Substitutions in a minibinder against a RelE/ParE family toxin

The target was a bacterial RelE/ParE family toxin from a type II toxin-antitoxin system.

Target sequence: MEYDVVFPSERVERLFQKTLEKIPNDYRAAIVAAVRSLTTNPRPQGKRTKKLIGELIVSRFTAEYRLRVGPYRVLYDVDDQRKKVVLLKLAKRNEQTYG

Starting binder sequence: QDDEDFGLFDSRDDFIDQAEYFVDSFVEALDGSRRERRRHARALRAFIARMNGRQRRIIARILRAALRRWAAAQ

This is the structural model for those sequences.
């Protein structure tokens, strides 16, 4: 039982890869490895993966999950019918100054 | 310490993480079409509607910070 990891468009793919290129090598490798593991386990157990509360819209697509890799987050959706993990955004957590 | 209730979230950190996603998505949409701005605003409002007063004050601070970064990048 294996899922394909895909992007929903060329634009999203370019933005994701551009962001990935700016990340230090150690974290880049960890992100790639974590994403590849989604092919056999699209909803990993533990605190690294969370289902988002509510309907987050990213580049016209709904993000359902967030995968944590150090200070970075991969926002993604899962299409079980088509066996696809849809990568939407690679983000870094902002500094906490919110009081 | 008994006053810290983040409802649907496991912790303050989890709440802040998710609030940042909704706020940042909304702020990034400000550079997009009117339809995209409306769609993201609706998503942020729906998220906020599920929050308590304390959480909403934190979201307001997150939004202010995000708008400052967006304005500085213009």
């Amino acid at each position: 039982m294996e899922y394909d990891v895909v992007f929903p468009s060329e634009r999203v793919e370019r933005l994701f890869q551009k962001t990935l290129e700016k990340i230090p090598n150690d974290y880049r490798a960890a992100i790639v490895a974590a994403v590849r593991s989604l092919t056999t386990n699209p909803r990993p157990q533990g605190k690294r993966t969370k289902k988002l509360i509510g309907e987050l819209i990213v580049s016209r697509f709904t993000a359902e999950y967030r995968l944590r890799v150090g200070p970075y987050r991969v926002l993604y959706d899962v299409d079980d019918q088509r066996k696809k993990v849809v990568l939407l955004k690679l983000a870094k957590r902002n500094e906490q100054t919110y009081g | 310490q008994d006053d810290e209730d983040f409802g649907l979230f496991d912790s303050r950190d989890d709440f802040i993480d998710q609030a940042e996603y909704f706020v940042d998505s909304f702020v990034e949409a400000l550079d997009g079409s009117r339809r995209e701005r409306r769609r993201h605003a609706r998503a942020l409002r729906a998220f906020i509607a599920r929050m308590n007063g304390r959480q909403r004050r934190i979201i307001a601070r997150i939004l202010r910070a995000a708008l400052r970064r967006w304005a500085a990048a213009q």

All structures and binding outcomes here were computed rather than measured.

The first candidate combined D10->W, R61->S and I62->N in the binder, which likely disfavored complex formation relative to the start. Originally, D10 formed a salt bridge with target K50, while R61 and I62 lay against target Y98, with R61 also hydrogen bonding to its backbone. The altered binder could not be placed reliably on the target, so the loss of these anchors was only a plausible explanation. The starting design was kept.

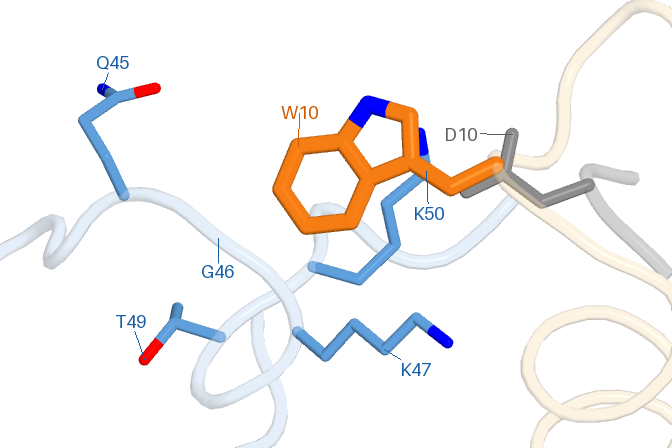
D10->W near target K47, T49 and K50, with the old side chain in gray, the new one in orange and target residues in blue. Only one of the repeated predictions is pictured each time, with dashes for its possible hydrogen bonds; the text follows the consensus of the predictions, so the two can differ.

Edited by E28->A and R69->L, the binder was predicted to bind about as strongly as the start. E28 had formed a salt bridge with target K89, and R69 had grazed target N94. Neither replacement held a lasting contact, suggesting that this salt bridge contributed little. Neither substitution was retained.

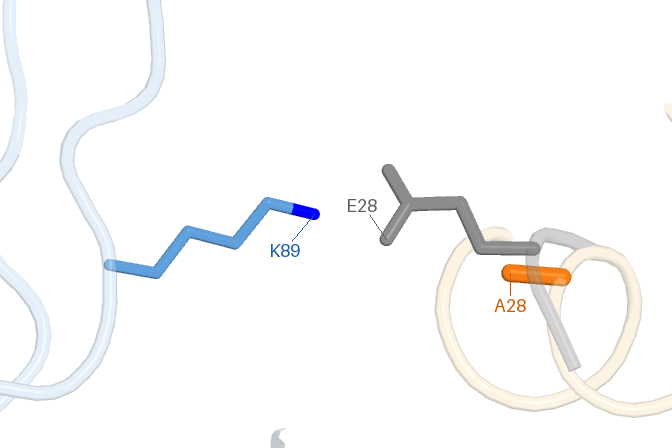
E28->A beside target K89.

The binder bearing F22->M and F47->M was modelled to engage the target more tightly than the start. In the first helix, F22 had spread across target loop residues I53 to L56, whereas M22 rested on L56 alone. In the second helix, M47 kept the contact with target I53. Some polar contacts disappeared, including the salt bridge from binder E36 to target R60, while binder Q18 gained packing against target I53. The contacts did not clearly explain the gain or assign it to either methionine. This became the best design so far.

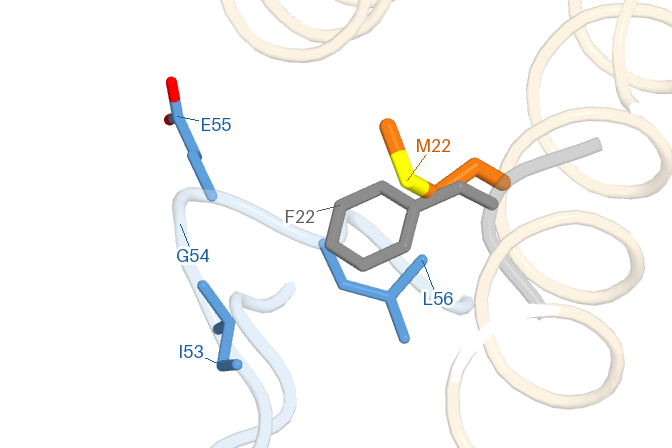
F22->M beside target I53, G54, E55 and L56.

Against that design, Q18->D with Y21->F likely lost on binding by a wide margin. Q18 had leaned on target L52 and I53 and hydrogen bonded to the I53 backbone, while Y21 had touched target L56, R73 and L75. No dependable arrangement of the new complex emerged. Aspartate puts a charge beside those nonpolar residues and lacks glutamine's hydrogen bond donor, which may have mattered, but its effect could not be separated from that of F21. Both were discarded.

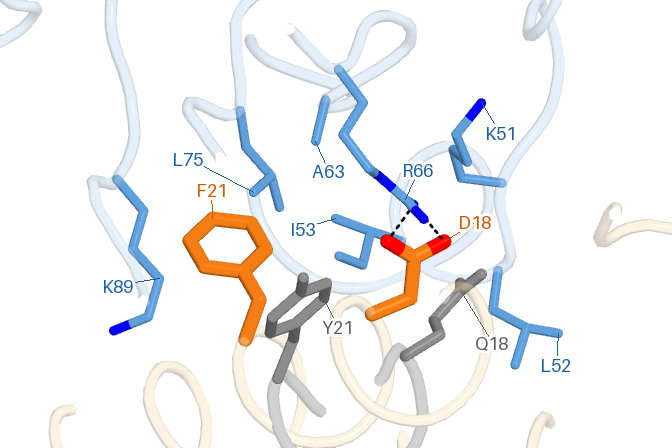
Y21->F and Q18->D among target L52, I53, R66 and L75.

With Y21->L alone, the binder was expected to bind much more tightly. Leucine touched the same target residues as tyrosine, L56, R73 and L75, and the new contacts appeared nearby. Binder D13 and D17 gained salt bridges with target R68 and R66, respectively, and binder I16 met target R93. A compact aliphatic side chain probably covered the nonpolar patch while letting the acidic helix settle against the surrounding arginines. This became the best design so far, carrying L21, M22 and M47.

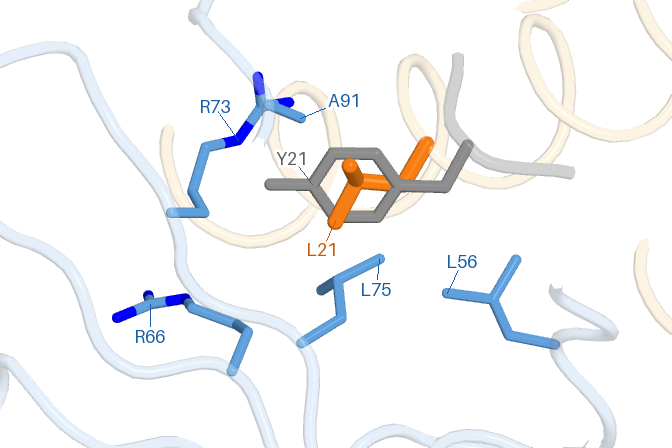
Y21->L among target L56, R66, R73, L75 and A91.

M22->K likely disfavored complex formation. Where methionine had rested on target L56, lysine lay along G54, E55 and L56 and hydrogen bonded to the I53 backbone. Elsewhere, some hydrogen bonds appeared, but binder D14 lost its salt bridge with target R66, and binder I16 and D17 lost packing. The added contacts may not have repaid those losses and the cost of holding a charge against a leucine. M22 stayed.

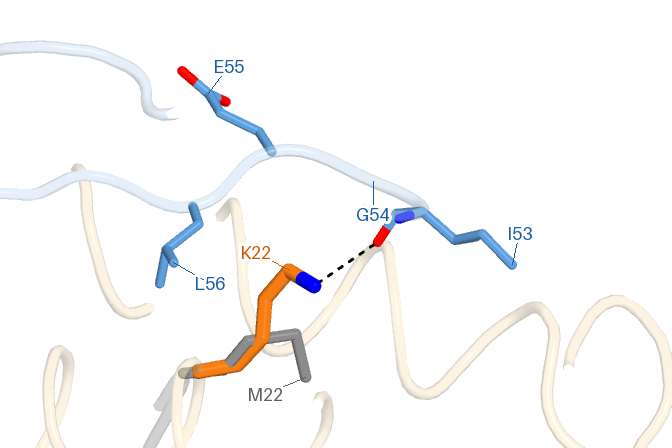
M22->K alongside target residues I53 to L56.

When edited by Q18->N, the binder was predicted to bind about as strongly as the best design so far. Asparagine is one carbon shorter but has the same amide, and it preserved both the packing against target L52 and I53 and the backbone hydrogen bond. Binder M22 gained contact with target E55, while binder M47 lost contact with target I53, apparently an even trade. The substitution was not adopted.

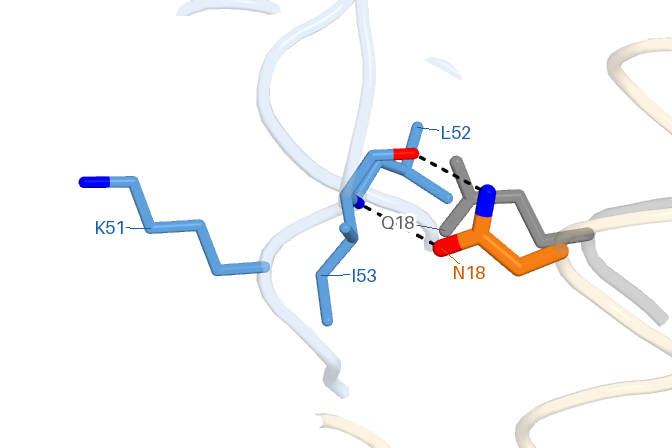
Q18->N beside target K51, L52 and I53.

The binder bearing M47->F, a return to the starting residue, was computed to engage the target about as tightly as the best design so far. Methionine had rested on target I53, which the ring only brushed. The tie suggested that the earlier gain from the methionine pair owed more to position 22. The best design so far kept M47.

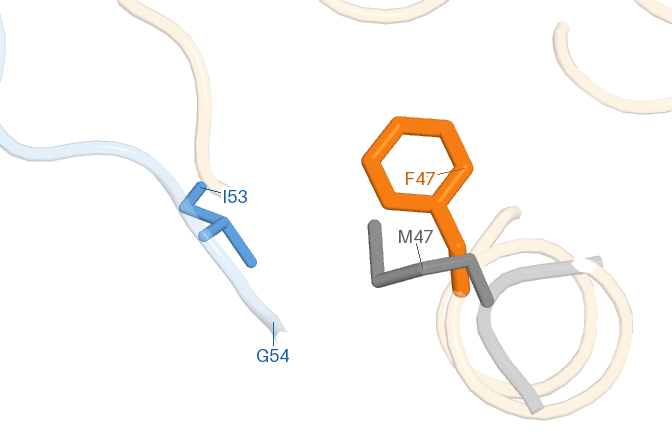
M47->F beside target I53 and G54.

Against the best design so far, L21->W with I58->Q likely lost heavily on binding. Tryptophan retained leucine's partners and also reached target R66 and A91, while Q58 gave up faint contacts with target Y98 and G99. Yet the very contacts that binder D13, I16 and D17 had gained with L21 vanished. This pointed to the bulky ring hindering the fit of the helix, although I58->Q may have contributed. The candidate was dropped.

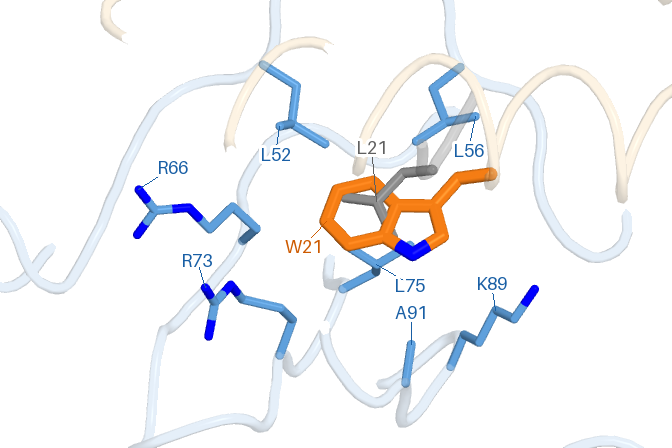
L21->W among target L56, R66, R73, L75 and A91.

With D13->S, I16->L and I62->R, the binder was expected to bind less tightly. D13 had formed salt bridges with target R68 and R93, but neutral serine only skimmed R68. I16 and I62 had both lain against target Y98, and neither replacement stayed in contact with the target. Charge pairing and nonpolar packing were lost together, so either could have explained the decline. None of these substitutions was kept.

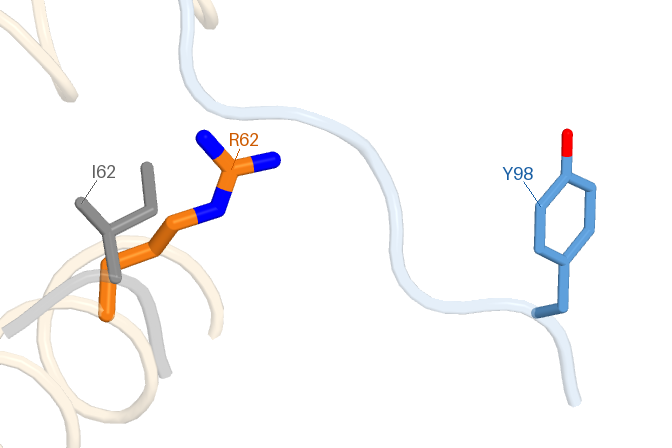
I62->R near target Y98.

D17->W together with S25->I likely disfavored complex formation strongly. D17 had paired with target R66, R68 and R73, and S25 had hydrogen bonded to the backbone of target I57. The prediction gave no trustworthy placement from which to read new contacts. Still, tryptophan cannot balance the charge of an arginine cluster, and isoleucine has no hydroxyl to offer a backbone, so both were plausible causes. The best design so far was unchanged.

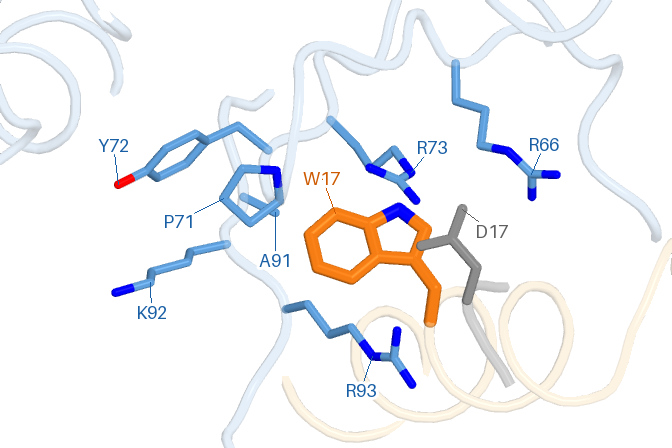
D17->W among target R66, Y72, R73 and R93.

Edited by E20->N, L21->M and R61->E, the binder was predicted to bind far less strongly. E20 had formed salt bridges with target R73 and R93 and hydrogen bonds with N94 and Y98, whereas the shorter, neutral N20 reached only N94. M21 kept leucine's partners and added target R66, and E61 still lay against target Y98. Position 20 showed the clearest losses, though it was not tested alone. This candidate was set aside.

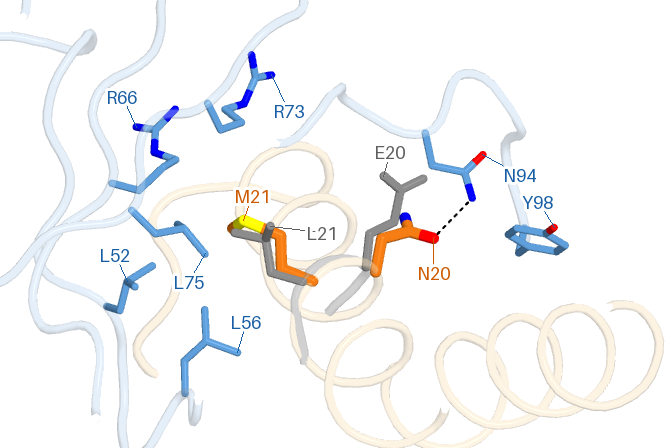
L21->M and E20->N among target L56, R73, L75, N94 and Y98.

The binder bearing A43->S, M47->Y and R50->L was modelled to engage the target about as tightly as the best design so far. A43 had touched target E55, and serine instead hydrogen bonded to that residue's backbone and met target I57. Y47 made lighter contact with target I53 than methionine had, and L50, like the arginine before it, hardly reached the target. This side of the second helix seemed tolerant of change, but the set was not carried forward.

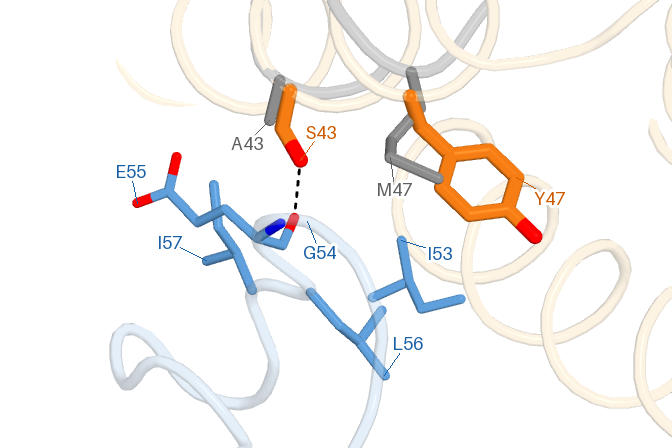
A43->S and M47->Y along target residues I53 to I57.

Against the best design so far, the combination of Q18->N, A43->S and M47->F likely won on binding. N18 preserved glutamine's contacts, F47 took methionine's place against target I53, and S43 only grazed target E55 and I57. Binder M22 gained packing against target E55, binder D17 shifted its packing from target R73 to R93, and binder R69 hydrogen bonded to target Q96. Each substitution had already appeared in a candidate that tied, so small adjustments may have added up or depended on one another. This became the best design so far.

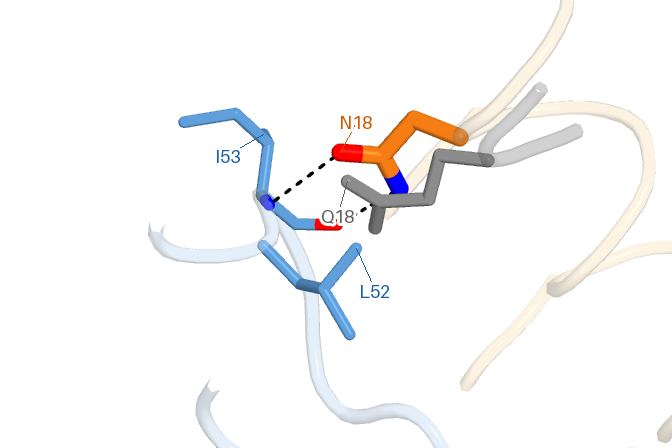
Q18->N next to target L52 and I53.

With M22->I, E28->Q and S43->G, the binder was expected to bind much less tightly. I22 kept the contact with target L56 but lost E55, Q28 replaced the salt bridge to target K89 with a hydrogen bond, and G43 made no lasting contact. These modest changes did not account for so large a drop. Glycine tends to destabilize helices, and isoleucine is less adaptable than methionine, so the cost may have lain in the binder's shape. The substitutions were rejected.

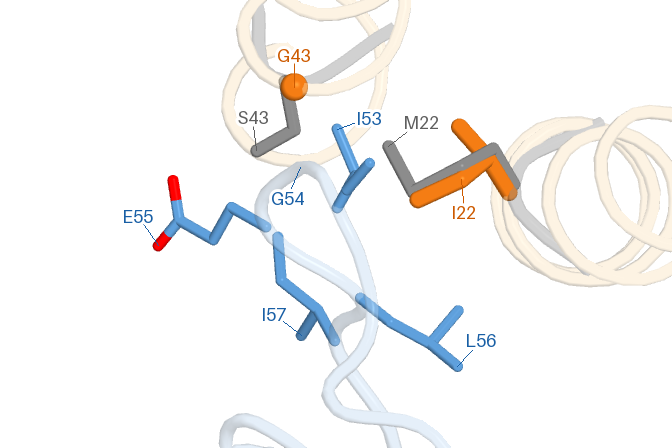
M22->I and S43->G near target E55, L56 and I57.

Together, N18->T, M22->Y and S43->A likely disfavored complex formation by a wide margin. T18 touched target K50 in place of L52 and I53, giving up the backbone hydrogen bond. Y22 spread over target G54 to L56 and hydrogen bonded to the G54 backbone, and A43 met target I57. Meanwhile, binder F9 and F47 lost target I53, and binder D10 lost its salt bridge with target K50. A loosened hold around I53 probably outweighed the new contacts, and the candidate was not kept.

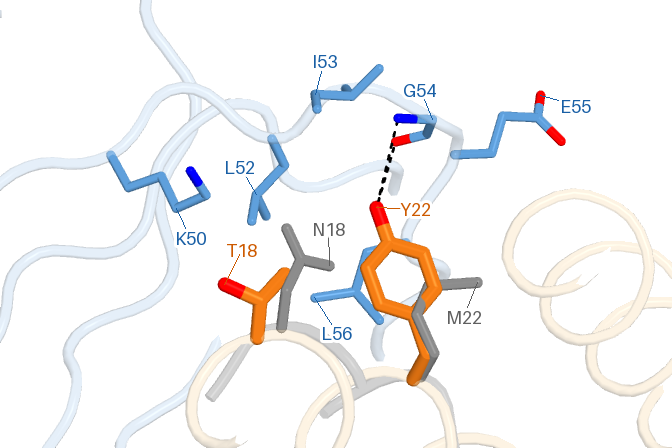
M22->Y and N18->T among target K50, L52, I53, G54 and L56.

The best design overall carried Q18->N, Y21->L, F22->M and A43->S, with position 47 back to phenylalanine. It had a confidently modelled interface and was predicted to bind far more tightly than the start.

Final binder sequence: QDDEDFGLFDSRDDFIDNAELMVDSFVEALDGSRRERRRHARSLRAFIARMNGRQRRIIARILRAALRRWAAAQ

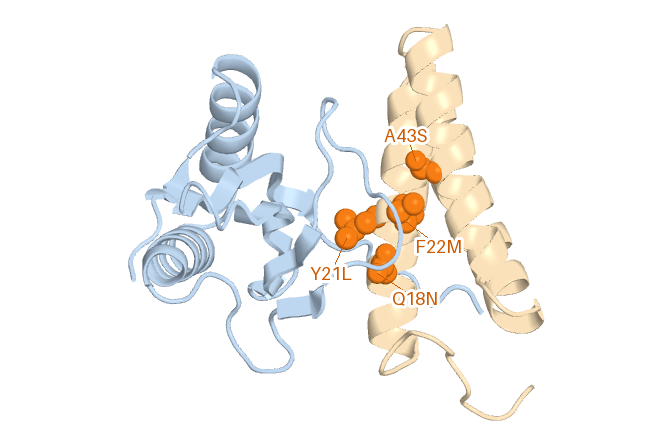
The whole final complex, with the target in pale blue, the binder in pale orange and the side chains that differ from the start as orange spheres.

For this target, the predictions favored an acidic first helix, with binder D13, D17 and E20 facing the basic patch of target R66, R68, R73 and R93. They also favored keeping binder D10 against target K50, S25 against the target I57 backbone, and nonpolar I16 and I62 against target Y98. Every candidate that replaced one of these fared worse, although always with other substitutions present.

The clearest single preference was for compact, nonpolar leucine at binder position 21, against target L56 and L75. Along the target loop from L52 to I57, the predictions favored an amide at position 18 to bond to the I53 backbone and flexible, uncharged methionine at position 22, while position 47 tolerated several large side chains. They argued against bulky rings at position 21, lysine at position 22 and removal of the central acidic residues. A side chain that touched more of the target often came with weaker predicted binding when its neighbors lost their own contacts.